The target is ribosome modulation factor from Pseudomonas savastanoi pv. phaseolicola: MRRLKRDPLERAFLRGYQYGVHGKSRELCPFTLPSVRQAWINGWREGRGDNWDGMTGTAGIHRLNELHAVG

The starting design is a minibinder of 91 residues: SLEELLKPEEYIFLFIVFEVDPKTGKRKRRIYVMPRVFKKSQVSDDLLKNTAQKEKAKLRKRYPNAYIKAQASLPEDLTPFEQRLVREVFQ

Here is the predicted structure of the unmutated complex.
């Protein structure tokens, strides 16, 4: 149950983050459903920011948890 | 409305300063939001990176123990919460 409860929005966020942290274009977002697309873009924006700071890899996972905690 | 503050072809760059728990490194709460607006036609990744590094350095002097997040967004990409932040800052 817990492994099957992964939120589609969380998955979209993490996918967007990976694109952003590696400098890929937001135009590569594969989602059209507004809520899922917005989650992807949110992650992408976090990744872009981290890329400017020289971060890569799993940093997005930590930031996702922090963002959910803060709200 | 947001359309009165931002044109569709403008990027808004948000610098969000978070208070950080020194023991855990986790972000606690927002302290400050500072926007910058750029024309989409004038934006490159190098411009965004250089702007982020420059403004973060200024903010880090003022908030030496804070986490500073920089993001560039088109108006259509802003969440409702971010739209409210933009309206508050531009008033």

The site on the target is mostly helical and rich in charge. It includes basic R26, R45, R48 and R63, acidic E46, D50 and D53, polar Q38 and N42, small G49 and A69, and hydrophobic I41, W52, L64 and L67.

Every structure and every change in binding here is computed, not measured. Each trial makes its substitutions in the baseline, the best binder so far. At first this is the starting design, which cannot be placed on the target with confidence.

Is the S73→D variant predicted to lose affinity for the target? Yes, predicted affinity is lost. The substitution puts a negative charge in place of a small hydroxyl group on the binder's third strand. Neither version has a reliable placement, so contacts cannot explain the loss, and S73 stays.

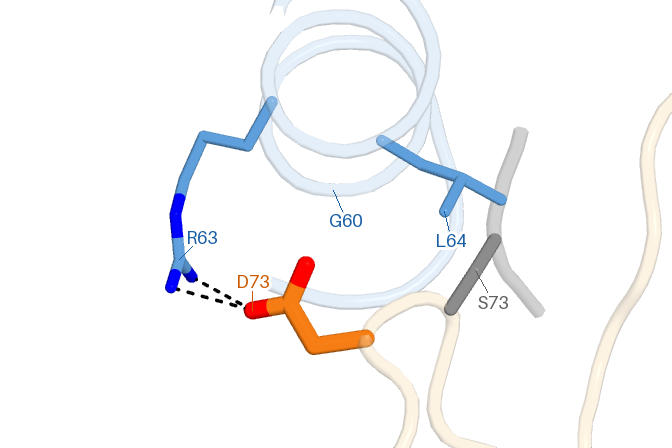
S73→D near target G60, R63 and L64, with the old binder laid onto the new pose, the old side chain gray, the new one orange and target residues blue. Dashes in these pictures mark polar contacts in a single prediction; a bond that most other predictions lack is treated as absent in the text.

What is the net effect on binding when the baseline is altered by D45→W? A net loss is predicted. A small acid on the binder's second helix becomes a large aromatic residue. With both poses uncertain, the lost charge and the added bulk are each possible causes. The substitution is dropped.

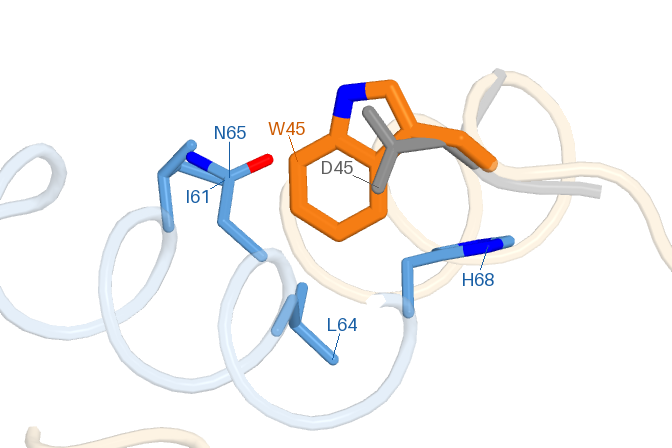
D45→W near target I61, L64, N65 and H68, with the old binder overlaid on the new pose.

Suppose D77→Y were introduced into the binder. What would happen to its binding? It would be expected to weaken. Aspartate often suits an exposed loop, and a tyrosine ring may fit this one less well, though there are no trustworthy contacts to confirm it. The baseline keeps D77.

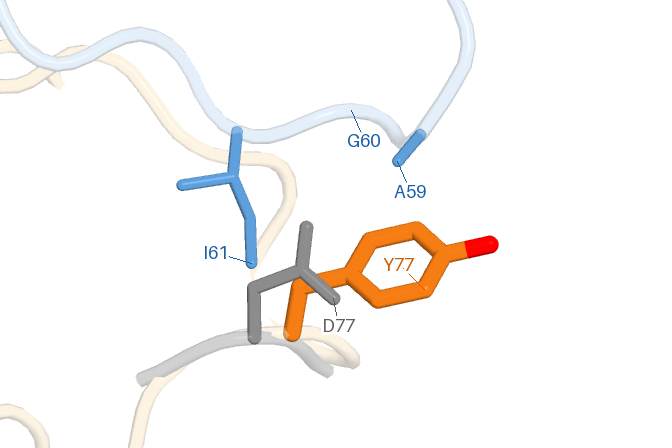
D77→Y near target A59, G60 and I61, with the old binder overlaid on the new pose.

What is the expected binding outcome of D45→Y? Diminished binding is predicted, and the placement remains unsettled. Both aromatic replacements at binder position 45 have now fared worse than aspartate, which suggests a preference for a small or acidic side chain. The baseline stands.

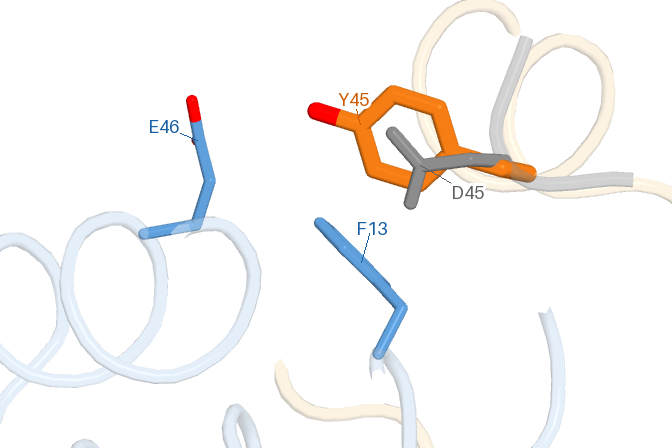
D45→Y near target F13 and E46, with the old binder overlaid on the new pose.

Does the Q53→N variant lose affinity? Probably, although the prediction leaves some doubt. This residue on the binder's second helix keeps its amide but becomes one carbon shorter. Reach may matter, but neither version docks clearly enough to tell, and Q53 is retained.

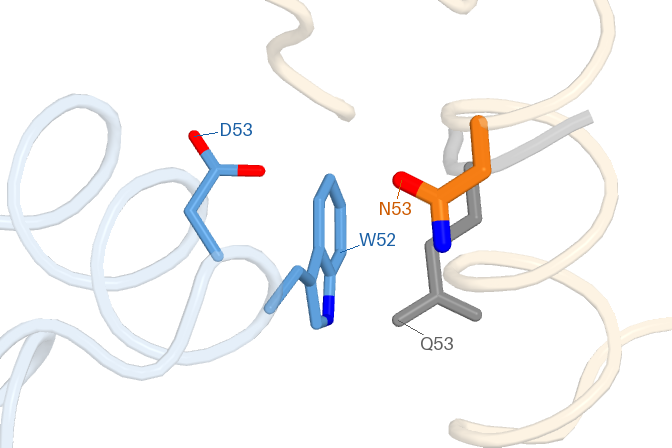
Q53→N with target W52 and D53.

What is the net effect of D77→E on binding? Essentially none is predicted. The binder's loop keeps its negative charge on a longer side chain. Beside the loss with tyrosine, this hints that charge matters more than exact length, though the pose is still uncertain. The baseline does not change.

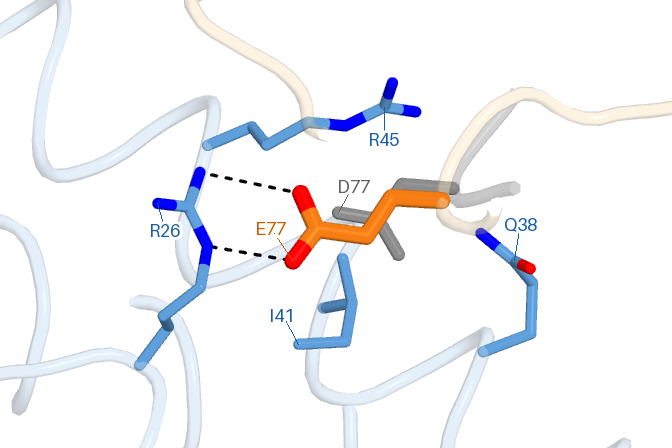
D77→E with target R26, Q38, I41 and R45.

Suppose T24→S + Q71→S were introduced. What would happen to binding? It is predicted to weaken. The binder loses a methyl group in a loop and a long amide side chain on its third strand. There is no dependable pose to interpret, and the two effects cannot be separated. Neither substitution is kept.

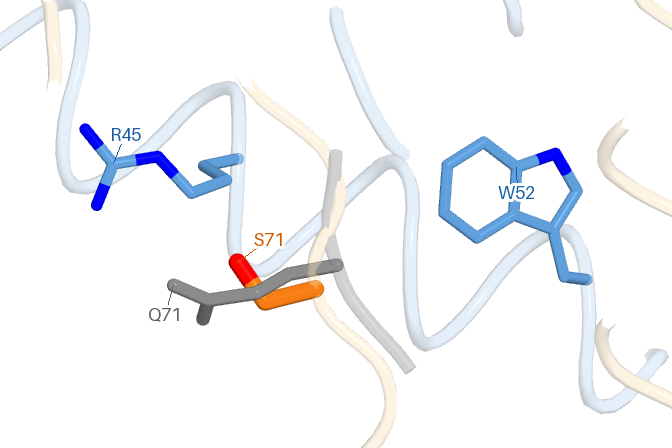
Q71→S with target R45 and W52.

What binding outcome is expected of E82→W? Modelled binding diminishes. An acid on the binder's third helix gives way to a bulky, largely nonpolar ring. The interface is unresolved before and after, so the cause remains open, and E82 stays.

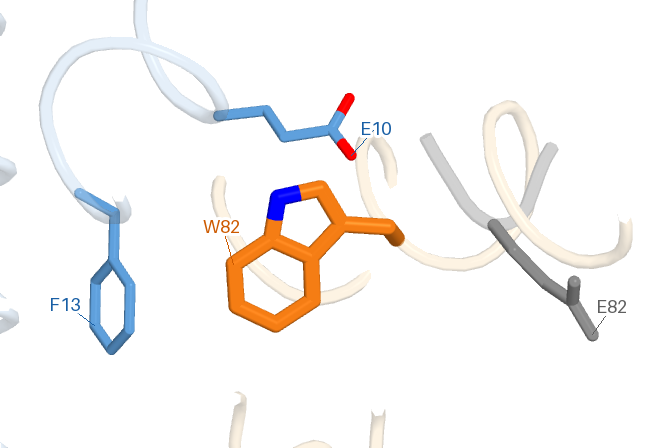
E82→W near target E10 and F13, with the old binder overlaid on the new pose.

Does the D77→W + T79→Q variant lose affinity? Yes, computed affinity falls, again without a credible pose. The result agrees with a preference for an acid at binder position 77, but the neighbouring loop substitution could also be responsible. Both are discarded.

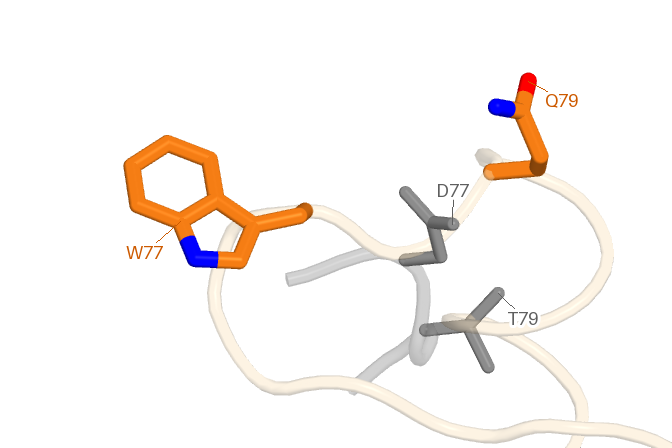
D77→W + T79→Q, with the old binder overlaid on the new pose and no target residue close enough to draw.

What is the net effect on binding when the baseline takes on K69→R? A large net gain is predicted. With lysine the binder has no settled placement, whereas with arginine it docks, and this third-strand residue forms salt bridges with target E46 and D50. Both side chains are positive, so charge alone cannot explain the gain. Arginine's flat guanidinium group offers hydrogen bonds over a wider span, which plausibly suits acids one helical turn apart. This variant becomes the baseline.

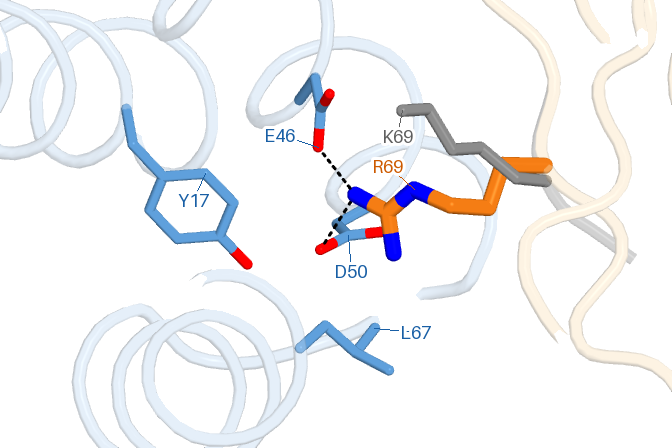
K69→R with target Y17, E46, D50 and L67.

Suppose Y11→R were introduced. What would happen to binding? It would be expected to improve. Neither side chain at this first-strand position holds a lasting contact with the target, but the pose shifts. Binder R69 trades its salt bridge with target E46 for one with target D53, which also gains a hydrogen bond from binder Q53.

Other changes look less helpful. Binder L14 leaves target W52, binder R30 loses its salt bridge to target E46, and binder R27 approaches the like charge of target R45. The benefit appears indirect, and these mixed contacts do not fully explain it. Y11→R is carried forward.

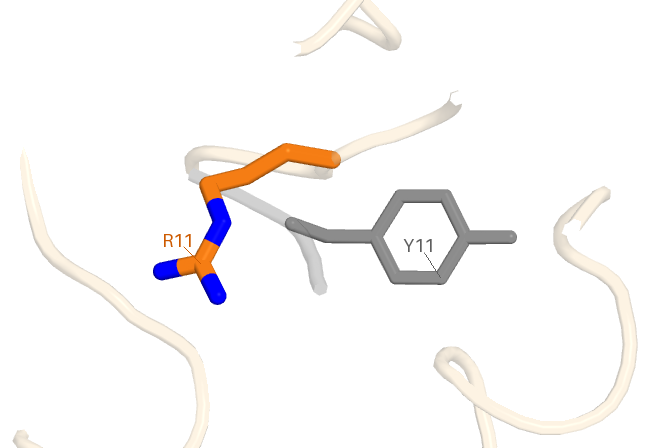
Y11→R, with the old binder overlaid on the new pose and no target residue near enough to show.

What is the expected binding outcome of I16→T + T51→I? Greatly diminished binding is predicted. In the baseline, I16 on the first strand only grazes target R45, and T51 on the second helix has no consistent target partner. After the substitutions, the binder can no longer be placed reliably. So little direct contact is at stake that disturbed packing within the binder is a reasonable guess, though neither substitution can be singled out. Both are dropped.

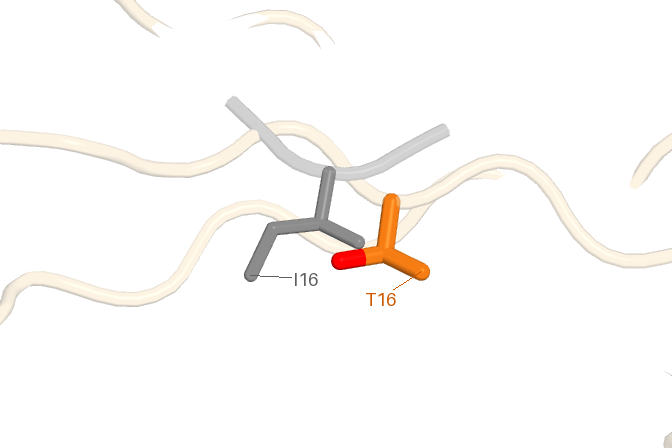
I16→T, with the old binder overlaid on the new pose and no target residue within drawing range.

Does the E10→P + V20→K variant lose affinity? No, it gains slightly in predicted affinity. Both positions lie on the binder's first strand, and neither engages the target steadily before or after. Elsewhere, binder F18 comes to rest against target L67, and binder Y67 gains packing and a hydrogen bond with target R63. Binder R27 also ceases to crowd the positive charge of target R45.

In exchange, binder R69 loses its salt bridge to target D53, and binder Q71 its hydrogen bond to target E46. The small gain may reflect this balance, and it can be credited only to the pair. Both substitutions join the baseline.

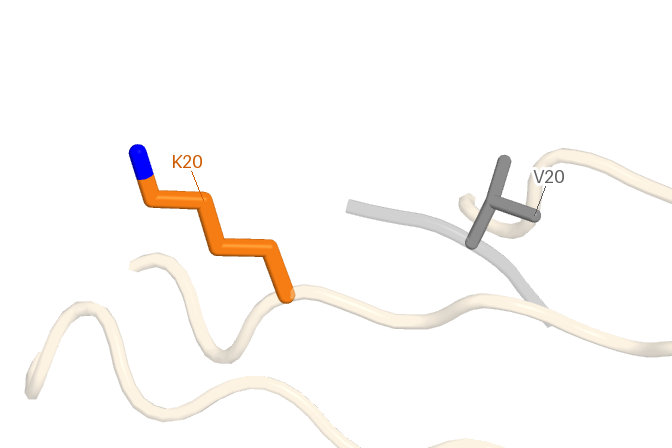
V20→K, with the old binder overlaid on the new pose and no target residue close enough to draw.

What is the net effect of T79→S on binding? No appreciable effect is predicted. Serine lies against target Q38 just as threonine does, so the methyl group in this binder loop seems dispensable. Binder F18 loses its packing with target L67, and binder Y67 and Q71 lose hydrogen bonds to target R63 and R45 respectively, at no evident cost. The baseline keeps T79.

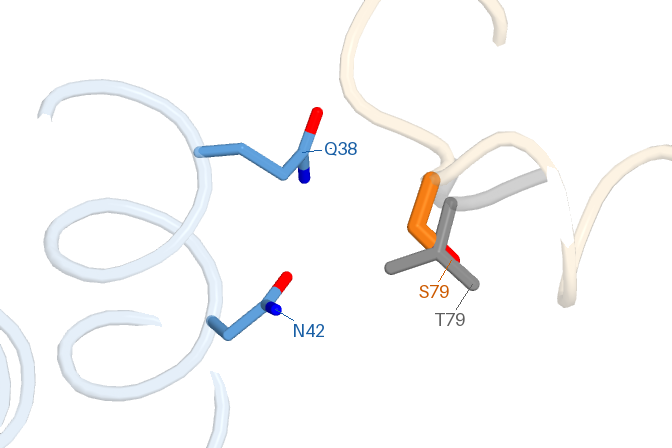
T79→S with target Q38 and N42.

Suppose R69→H were introduced. What would happen to binding? Little change is expected. In the baseline, R69 forms salt bridges with target E46 and D50 and leans on target L67. Histidine instead sits against target E46 and G49 and hydrogen-bonds to target D50. Binder F18 and R27 gain contacts near the target's C-terminus, while binder Y67 loses its hydrogen bond to target R63 and binder Q71 its packing with target E46.

Histidine is usually neutral, so salt bridges here seem replaceable. What it shares with arginine, and lysine lacks, is a flat hydrogen-bonding group, although the new contacts elsewhere may also compensate. R69 stays.

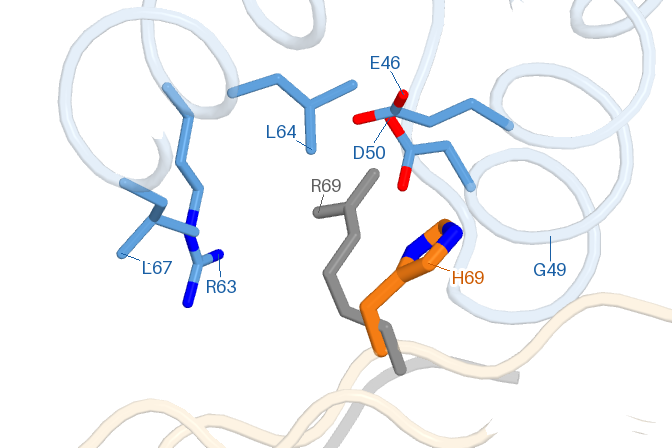
R69→H with target E46, G49, D50, R63, L64 and L67.

What binding outcome is expected of A72→W + S73→Q? A large drop in predicted binding. On the baseline's third strand, A72 lightly brushes target R45 and W52, while S73 nestles against target R45 and hydrogen-bonds to it. The new tryptophan meets target R26, W44 and W52, and the glutamine hydrogen-bonds to target R26 instead of R45.

Binder R69 and Q71 gain some contacts, but binder Q71, D77 and T79 lose their packing with target E46, I41 and Q38 respectively. The added bulk may pry the strand and following loop out of position, with each substitution's share unknown. Neither is kept.

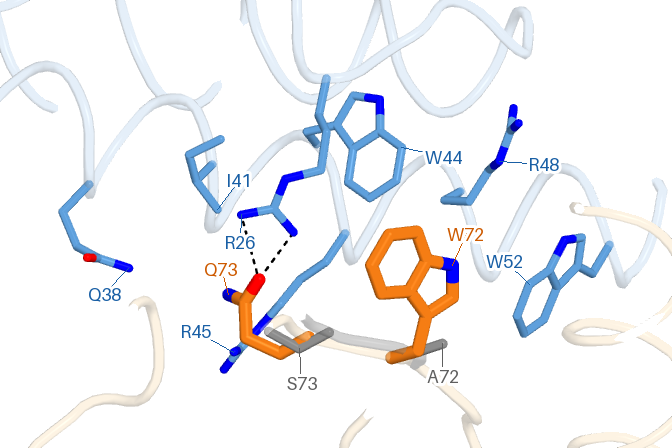
A72→W + S73→Q with target residues including R26, W44, R45 and W52.

Does the L78→H variant lose affinity? Yes, predicted affinity falls sharply. Leucine in this binder loop only skims target Q38 and R45, and histidine keeps no stable target contact. Binder S73 and Y67 lose their hydrogen bonds to target R45 and R63, and binder Q71 slips off target E46.

A new salt bridge from binder E76 to target R26 and a hydrogen bond from binder R27 to the backbone of target E66 evidently fail to compensate. Leucine may help hold the loop in shape, so that its neighbours meet the target. The baseline keeps it.

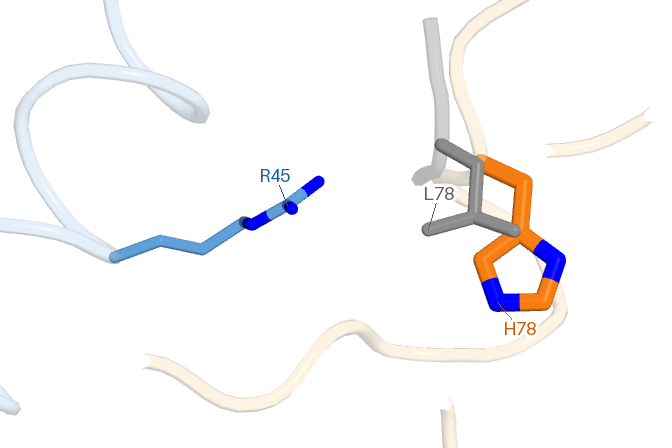
L78→H with target R45.

What is the net effect on binding when the baseline is altered by Q71→D? A net loss is predicted. Glutamine on the binder's third strand hydrogen-bonds to target R45 and lies against both it and target E46. Aspartate stays against target R45 and forms a salt bridge with it, but gives up the neighbouring acid. Binder I16, F18 and R29 gain contacts with target H68, while binder F18 leaves target L67 and binder Y67 leaves target R63. A short acid may be a poor match for adjacent opposite charges that a neutral amide can span. Q71 stays.

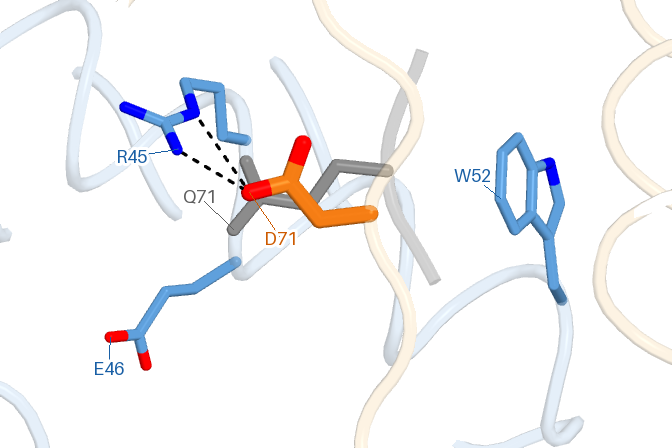
Q71→D with target R45, E46 and W52.

The best design overall carries E10→P + Y11→R + V20→K + K69→R. It has a confidently modelled interface and is predicted to bind far better than the start.

Its sequence is: SLEELLKPEPRIFLFIVFEKDPKTGKRKRRIYVMPRVFKKSQVSDDLLKNTAQKEKAKLRKRYPNAYIRAQASLPEDLTPFEQRLVREVFQ

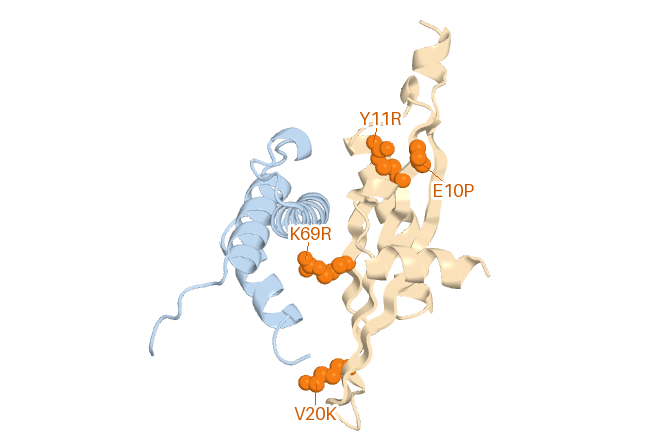
The whole final complex, with the target pale blue, the binder pale orange and the side chains that differ from the start as orange spheres.

Against this target, the predictions favor a third strand whose polar side chains match a helix of mixed charge. Binder position 69, facing target E46 and D50, seems to need a flat hydrogen-bonding group: arginine does far better than lysine, and histidine about as well as arginine. Neutral Q71 and small S73 on the binder engage target R45, while binder Y67 covers target R63 and, with binder F18, target L67.

Around this strand, the favored design pairs acids with arginines: binder D45 with target R48, binder D77 with target R26, and binder E82 with target R45. These pairings may explain why aromatic replacements fare poorly, although those trials lack reliable poses. On the binder's second helix, L48, K49 and A52 gather against target W52, binder Q53 reaches that residue's backbone, and binder K56 pairs with target D53. Threonine and serine serve about equally at binder position 79, beside target Q38.

The predictions also favor binder R11 and, slightly, the pair P10 and K20, all without steady target contact. They argue against aspartate at binder position 71 or 73, aromatics in place of the interface acids, and enlarging positions 72 and 73 together. They also warn against treating residues with little target contact as free to change, since L78→H and I16→T + T51→I each bring a large loss in predicted binding.